# A nanobody against a Cupriavidus antitoxin

We started with a 125-residue nanobody sitting against an antitoxin from Cupriavidus, or possibly one domain of it. A structure prediction model supplied every structure and binding outcome here; none was measured.

The target: MRIIDIKDAKKHLSRLVEEAANGDPFIIAKAGVPLVKVVAFTASAQPAKRRLGFMIPPTATPGPDKSAE

The starting nanobody: EVQLVESGGGLVQPGGSLRLSCAASGFTFPALAYAWFRQAPGKEREGVSGISGYDGSTYYADSVKGRFTISSDNAKNTVYLQMNSLRPEDTAVYYCARLSYWDPRRVRRDDADYWGKGTLVTVSS

Co-folded model of the target and the binder:
């Protein structure tokens, strides 16, 4: 997991946020202390797609990034 | 006053081993990571290995994987680089650095905010 000091995070925030949104999260530390973890926004607690028990199981939900609820 | 002091460099034959030490002192807060860099004559300083103070994860450049091992002794505020199976192309000044950015996938010069003075490693027959 990447860890960046808050001063450096400020300089690169736009890029770091886009990388986190694409599945590359990071931790912001201040004075050597990890404080927050930045992860992709997931609105999901969306129910998984139904599985039909006798058929070929569906692949993992190929849902959009906003498989939100 | 903050200091990083490297030791353990020297002359060694190809195939030999050395262990570098980096003693950190005077810092008032824990490091995110420490790393070793090296600079051969006429080349840019490059990341060799790193270790996170937070989770113990490590980085190794492809050119040293399997031969070099980074470790730390937190009680002594010391980071080590065990260098085995040394080759002439490992000849360089080795620098200890304290990082303000830690990514276990790569270590770059711009990730460091404090540097030691360096210790020379020469691999020659």
């Amino acid at each position: 997991m990447r860890i960046i000091d808050i001063k450096d995070a400020k300089k690169h925030l736009s890029r770091l946020v886009e990388e986190a949104a694409n599945g590359d999260p990071f931790i912001i530390a201040k004075a050597g202390v990890p404080l927050v973890k930045v992860v992709a926004f997931t609105a999901s607690a969306q129910p998984a797609k139904r599985r039909l028990g006798f058929m070929i199981p569906p692949t993992a939900t190929p849902g959009p990034d906003k498989s939100a609820e | 006053e903050v200091q990083l002091v490297e030791s353990g460099g020297g002359l060694v034959q190809p195939g030999g081993s050395l262990r570098l030490s980096c003693a950190a002192s005077g810092f008032t807060f824990p490091a995110l990571a420490y790393a070793w860099f090296r600079q051969a004559p006429g080349k840019e300083r490059e990341g060799v290995s790193g270790i996170s103070g937070y989770d113990g994860s490590t980085y190794y450049a492809d050119s040293v994987k399997g031969r070099f091992t980074i470790s730390s002794d937190n009680a002594k505020n010391t980071v080590y680089l065990q260098m085995n199976s040394l080759r002439p192309e490992d000849t360089a000044v080795y620098y200890c650095a304290r990082l303000s950015y830690w990514d276990p996938r790569r270590v770059r010069r711009d990730d460091a905010d404090y540097w030691g003075k360096g210790t020379l490693v020469t691999v020659s027959s």

Numbering runs sequentially along each chain and follows no antibody scheme. The nanobody's CDR3 lay along the target's first strand, with backbone hydrogen bonds from Ser100 to target Asp5 and from Trp102 to target Ile3. Ser100 also hydrogen-bonded to target Asp8, Tyr101 and Asp103 met target Arg2, and Arg105 formed a salt bridge with target Asp24. Alongside, Phe29 and Leu32 of CDR1 and Tyr54 of CDR2 rested on a largely nonpolar patch around target Ile3 and Ala31.

Each candidate was built on the best design so far, which we will call the incumbent, and compared with it.

## P30G/P104A

P30G/P104A was a probable impairment, and a large one. Pro30 in CDR1 had only grazed target Ala31 and Gly32, and Pro104 in CDR3 had grazed target Met1, yet the candidate had no reliable pose. Proline restricts the backbone, so loop shape may have mattered more than those faint contacts.

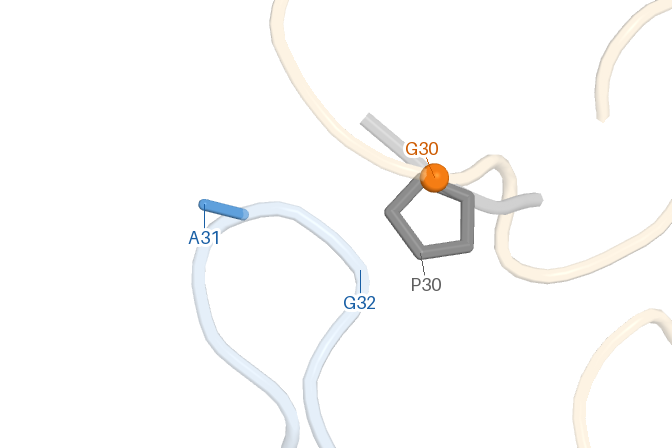
P30G near target Ala31 and Gly32, with the old side chain in gray, the new one in orange and the target's residues in blue. Throughout, dashed lines are the polar contacts of just the one model drawn; the text follows the consensus of the predictions, so the two can differ.

## F29W/D55E

Predicted affinity for F29W/D55E fell sharply. Phe29 had rested against target Ala31, while Asp55 in CDR2 had brushed target Met1. Both replacements kept the chemistry and added size, but the model could no longer place the nanobody with confidence, leaving no contacts to explain why.

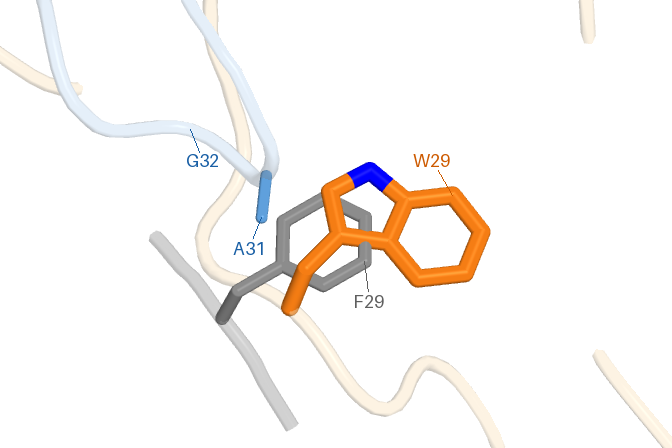
F29W beside target Ala31 and Gly32.

## Y54A/Y101G

Grafting on Y54A/Y101G loosened the predicted grip. Tyr54 had covered target Ile3, Ile27 and Pro34, and Tyr101 had lain against target Ile4 while hydrogen-bonding to Arg2. No dependable pose emerged. Removing both rings probably cost too much buried surface, though we cannot divide the loss between them.

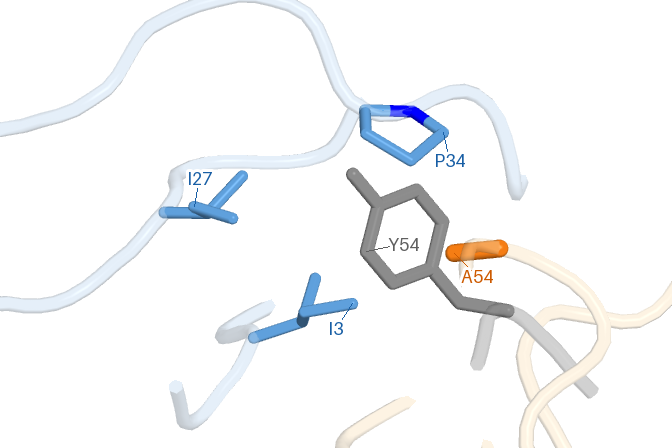
Y54A with target Ile3, Ile27 and Pro34.

## Y101I

Y101I alone was a probable improvement. Isoleucine gave up the hydrogen bond to target Arg2, stayed against Ile4 and reached Asp8. Elsewhere, binder Leu32 picked up target Ala29, and binder Arg106 came near the like charge of target Arg2. A compact, branched hydrophobe apparently suited this spot better than a long ring with a polar tip. This candidate became the incumbent.

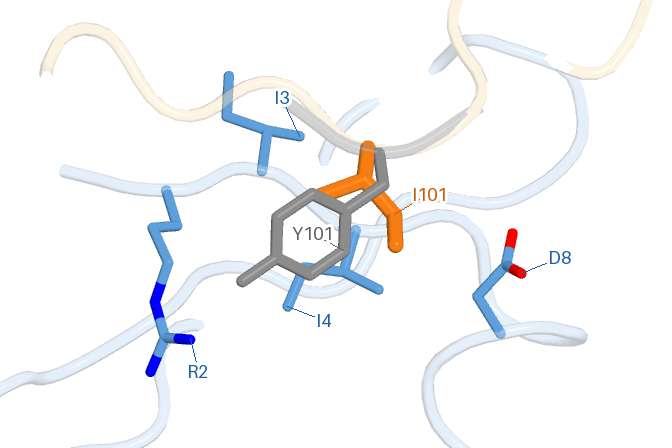
Y101I among target Arg2, Ile3, Ile4 and Asp8.

## L32M

With L32M, predicted affinity went down. Leu32 had nestled among target Ile3, Ile4, Asp5, Ala29 and Gly32, and methionine kept all but Gly32. Leucine's branched end may have filled this space better than a flexible, linear chain, so we kept it.

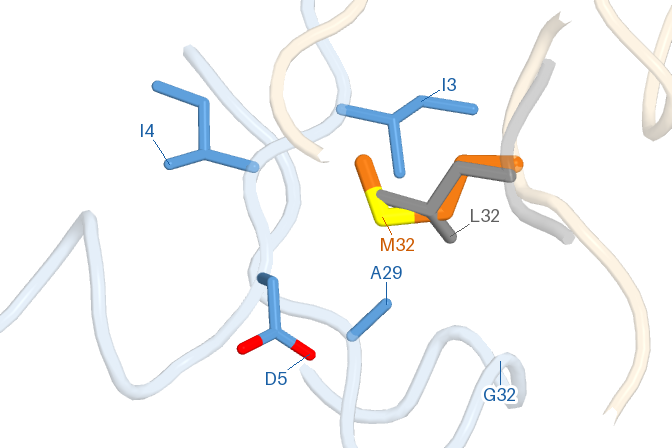
L32M with target Ile3, Ile4, Asp5, Ala29 and Gly32.

## P30T/D103I

Adding P30T/D103I greatly weakened the modelled hold. In the incumbent, Pro30 leaned on target Gly32 and Asp103 on target Arg2; the candidate never settled into a credible pose. It had lost both a backbone restraint and a negative charge beside an arginine, and either could have been responsible.

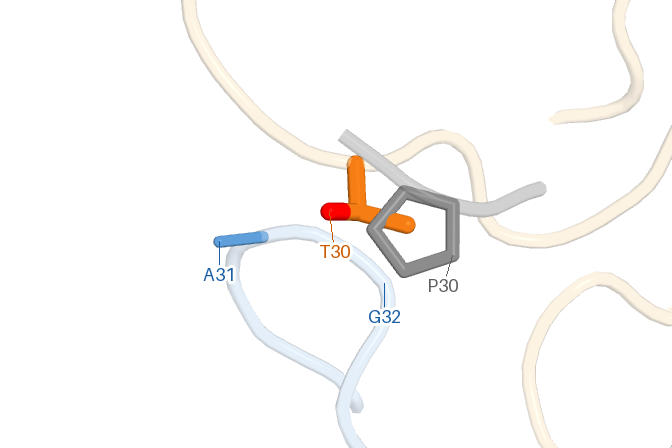
P30T near target Ala31 and Gly32.

## F29M/P104G

F29M/P104G was very likely a setback, with a large predicted loss. Phe29 had contacted target Ala31, and Pro104 had only skimmed target Met1 and Arg2. Again the placement was uncertain. Glycine may have made CDR3 too flexible, but the loss of the CDR1 ring was an equally available explanation.

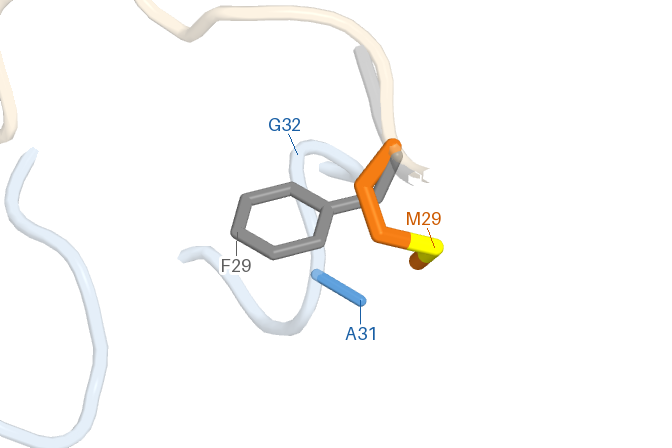
F29M near target Ala31 and Gly32, with the variant laid onto the earlier design's pose.

## S100A/P104I

Predicted affinity for S100A/P104I went up, and the pose shifted. Ser100's hydrogen bonds to target Asp5 and Asp8 gave way to Ala100 packing against Asp8 and His12. Ile104, replacing a proline that had hardly met the target, made no lasting contact. Binder Ile101 now reached target His12 and Leu16.

There were costs: binder Phe29 left target Ala31, Leu32 left target Asp5 and Ala29, and Asp103 approached the like charge of target Asp24. Closer packing of CDR3 against the target's helix plausibly outweighed them, although neither mutation can take sole credit. Both were carried forward, showing that Pro104 was replaceable.

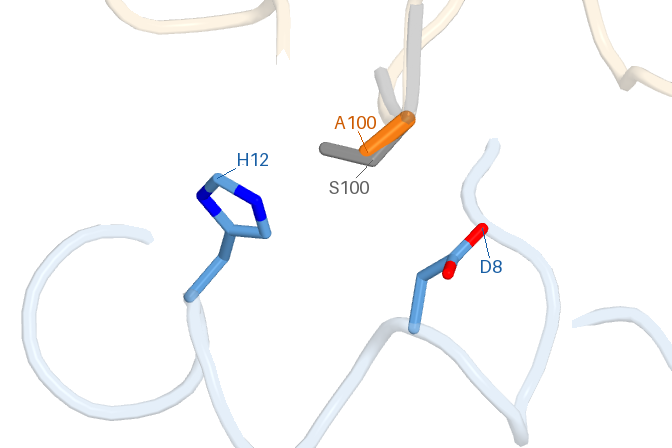
S100A against target Asp8 and His12, with the old binder laid onto the new pose.

## R105K

Putting R105K into the new incumbent loosened its predicted grip. Arg105 had formed a salt bridge with target Asp24 despite lying near target Arg2, whereas lysine held no persistent contact. The charge was unchanged, which suggests that arginine's reach and broad, hydrogen-bonding head were what counted.

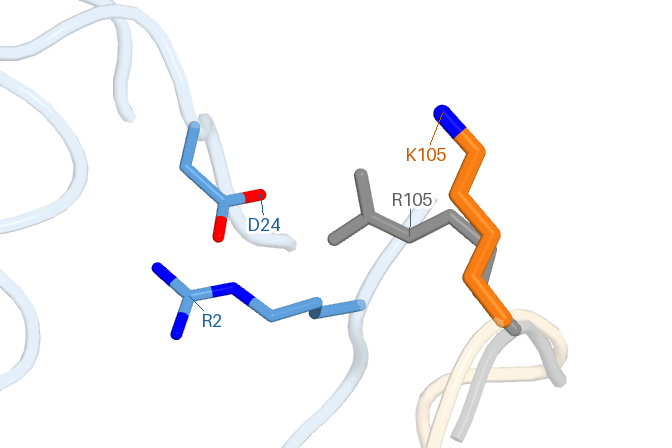
R105K near target Arg2 and Asp24.

## Y54W/R106G

For Y54W/R106G, the computed verdict was a large impairment. Tyr54 had been touching target Ile3, Gly32 and Pro34, and tryptophan lost Gly32. Glycine erased the salt bridge from Arg106 to target Asp24. Unfavorable neighbors also parted, binder 106 from target Arg2 and binder Asp103 from target Asp24, evidently without making up the difference. The missing salt bridge is a reasonable suspect, but the bulkier ring may have contributed.

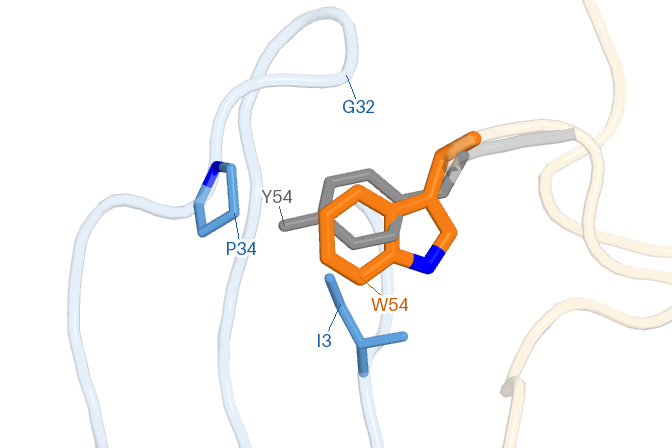
Y54W with target Ile3, Gly32 and Pro34.

## F29R/Y54M

Predicted affinity rose with F29R/Y54M. Since the shift in pose, Phe29 had lain against target Lys7. Arginine preserved that packing, presumably through its long stem, and added a salt bridge to target Asp8. Met54 kept the tyrosine's contacts with target Ile3 and Gly32 but let go of Pro34. The new charge pair offered the most visible explanation, though the mutations arrived together. Both entered the incumbent.

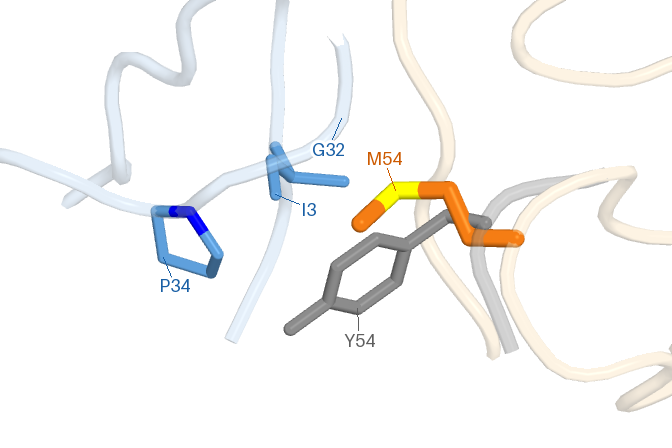
Y54M with target Ile3, Gly32 and Pro34.

## D103W/D111Y

Grafting on D103W/D111Y cost much of the predicted grip. Trp103 stayed against target Arg2, added Met1 and removed the charge clash with Asp24. Tyr111 traded the aspartate's salt bridge to target Arg15 for packing on Arg2, while binder Asp110 took over the pairing with Arg15.

The neighbors also changed. Binder Trp102 lost its packing on target Ile3, and Arg105 drew away from target Arg2 and Asp24, breaking its salt bridge. The added rings seem to have disturbed more useful contacts than they supplied.

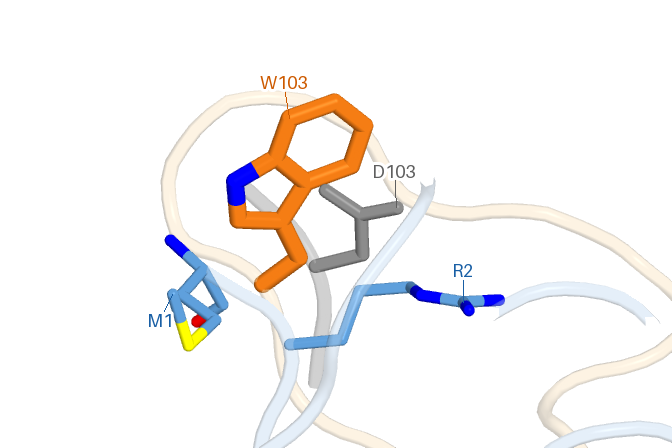
D103W beside target Met1 and Arg2.

## R29V

R29V was a probable impairment. Valine still touched target Lys7 but could not make the salt bridge to Asp8, and binder Met54 gaining target Pro34 did not compensate. Because this mutation stood alone, it gave us direct support for arginine here, most likely for its charge pairing.

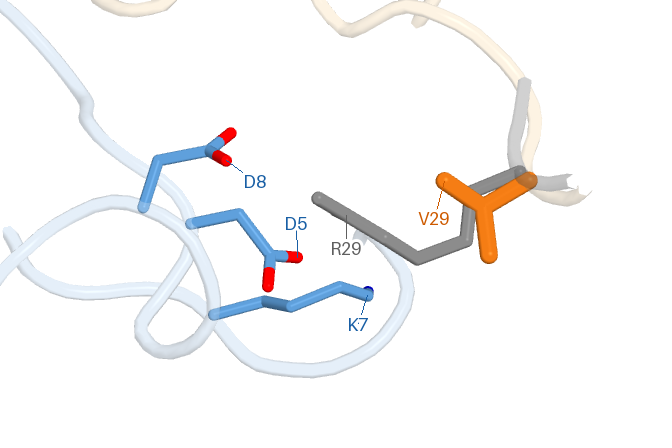
R29V near target Asp5, Lys7 and Asp8.

## R29Q/R108K

Predicted affinity for R29Q/R108K went down. Gln29 retained packing on target Lys7 and lost the salt bridge to Asp8. Lys108 in CDR3 behaved like the arginine it replaced, pairing with target Glu19 while lying near Arg2 and Arg15. The contacts therefore pointed to position 29, in agreement with the valine result, though a cost from lysine could not be excluded.

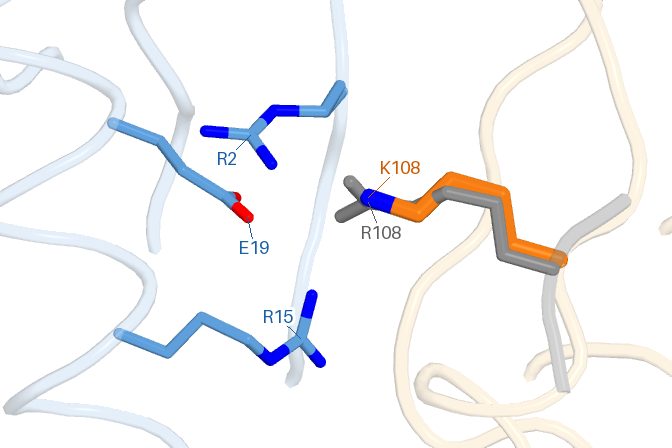
R108K among target Arg2, Arg15 and Glu19.

## A100D/I101F

Bringing in A100D/I101F severely weakened the modelled hold. Ala100 had fitted against target Asp8 and His12, and Ile101 against Ile4, His12 and Leu16. The candidate yielded no trustworthy pose. Aspartate would have put a negative charge beside target Asp8, and phenylalanine might have crowded the space that isoleucine filled.

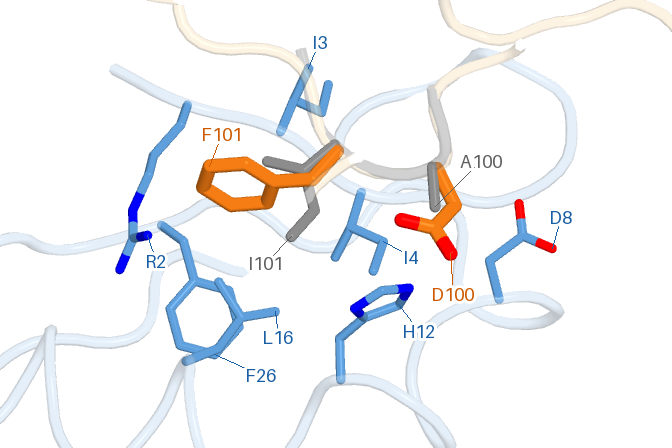
A100D/I101F near target Ile4, Asp8, His12 and Leu16, with the variant laid onto the earlier design's pose.

## A100F

A100F was, by prediction, a large impairment. The ring kept alanine's contacts with target Asp8 and His12 and added Ile4. Binder Arg29 even gained a salt bridge to target Asp5, and Arg105 moved clear of target Arg2. But binder Ile101 lost His12 and Leu16 on the target, suggesting that the bulk had wedged its neighbor off the helix.

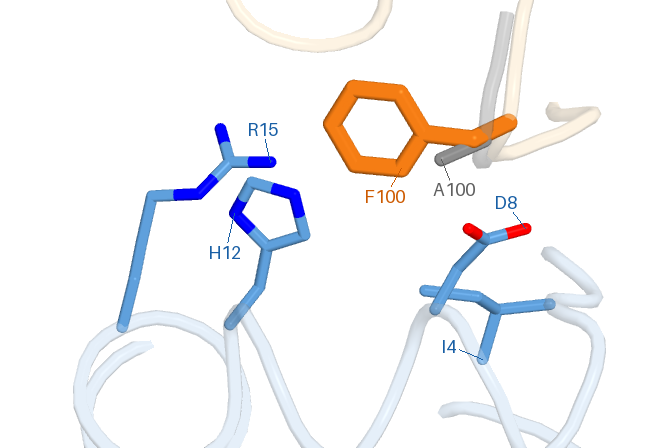
A100F with target Ile4, Asp8, His12 and Arg15.

## What this target wants from a binder

The best design overall carried F29R/Y54M/S100A/Y101I/P104I. Its predicted binding was far better than the start's, with a confidently modelled interface.

Its sequence: EVQLVESGGGLVQPGGSLRLSCAASGFTRPALAYAWFRQAPGKEREGVSGISGMDGSTYYADSVKGRFTISSDNAKNTVYLQMNSLRPEDTAVYYCARLAIWDIRRVRRDDADYWGKGTLVTVSS

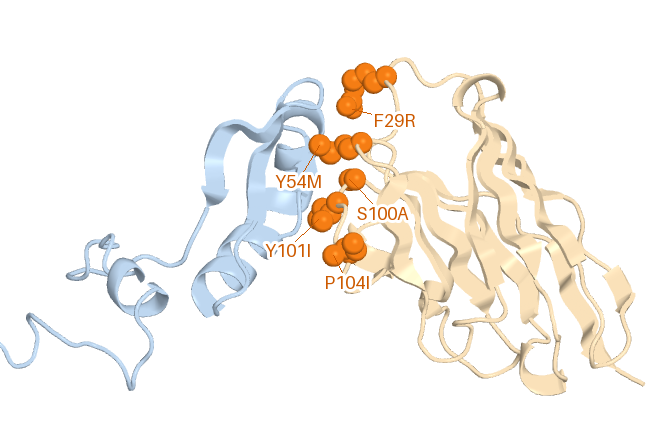
The whole final complex, with the target in pale blue, the binder in pale orange and the side chains that differ from the start as orange spheres.

The predictions favored a snug CDR3 core: a small residue, alanine, at binder position 100 against target Asp8 and His12, and a branched hydrophobe at 101 against Ile4, His12 and Leu16. Trp102, never varied, held target Ile3 through backbone hydrogen bonding and packing. Binder Leu32 and Met54 also covered Ile3, with leucine preferred to methionine at 32.

Around that core, the predictions favored complementary charges. The best-supported were arginine at binder position 29 for target Asp8 and at 105 for target Asp24. Less directly tested were binder Arg106 with target Asp24, Arg108 with Glu19, Asp111 with Arg15, and Asp113 with Lys11.

They disfavored bulk at 100, neutral residues in place of Arg29, and lysine at 105. Paired mutations also urged caution about acid at 100, hydrophobes at 103, glycine in CDR3 and replacing Pro30. Some like charges remained close together in the best design, and candidates that separated them at the expense of a salt bridge or the packing on the helix were predicted to bind worse.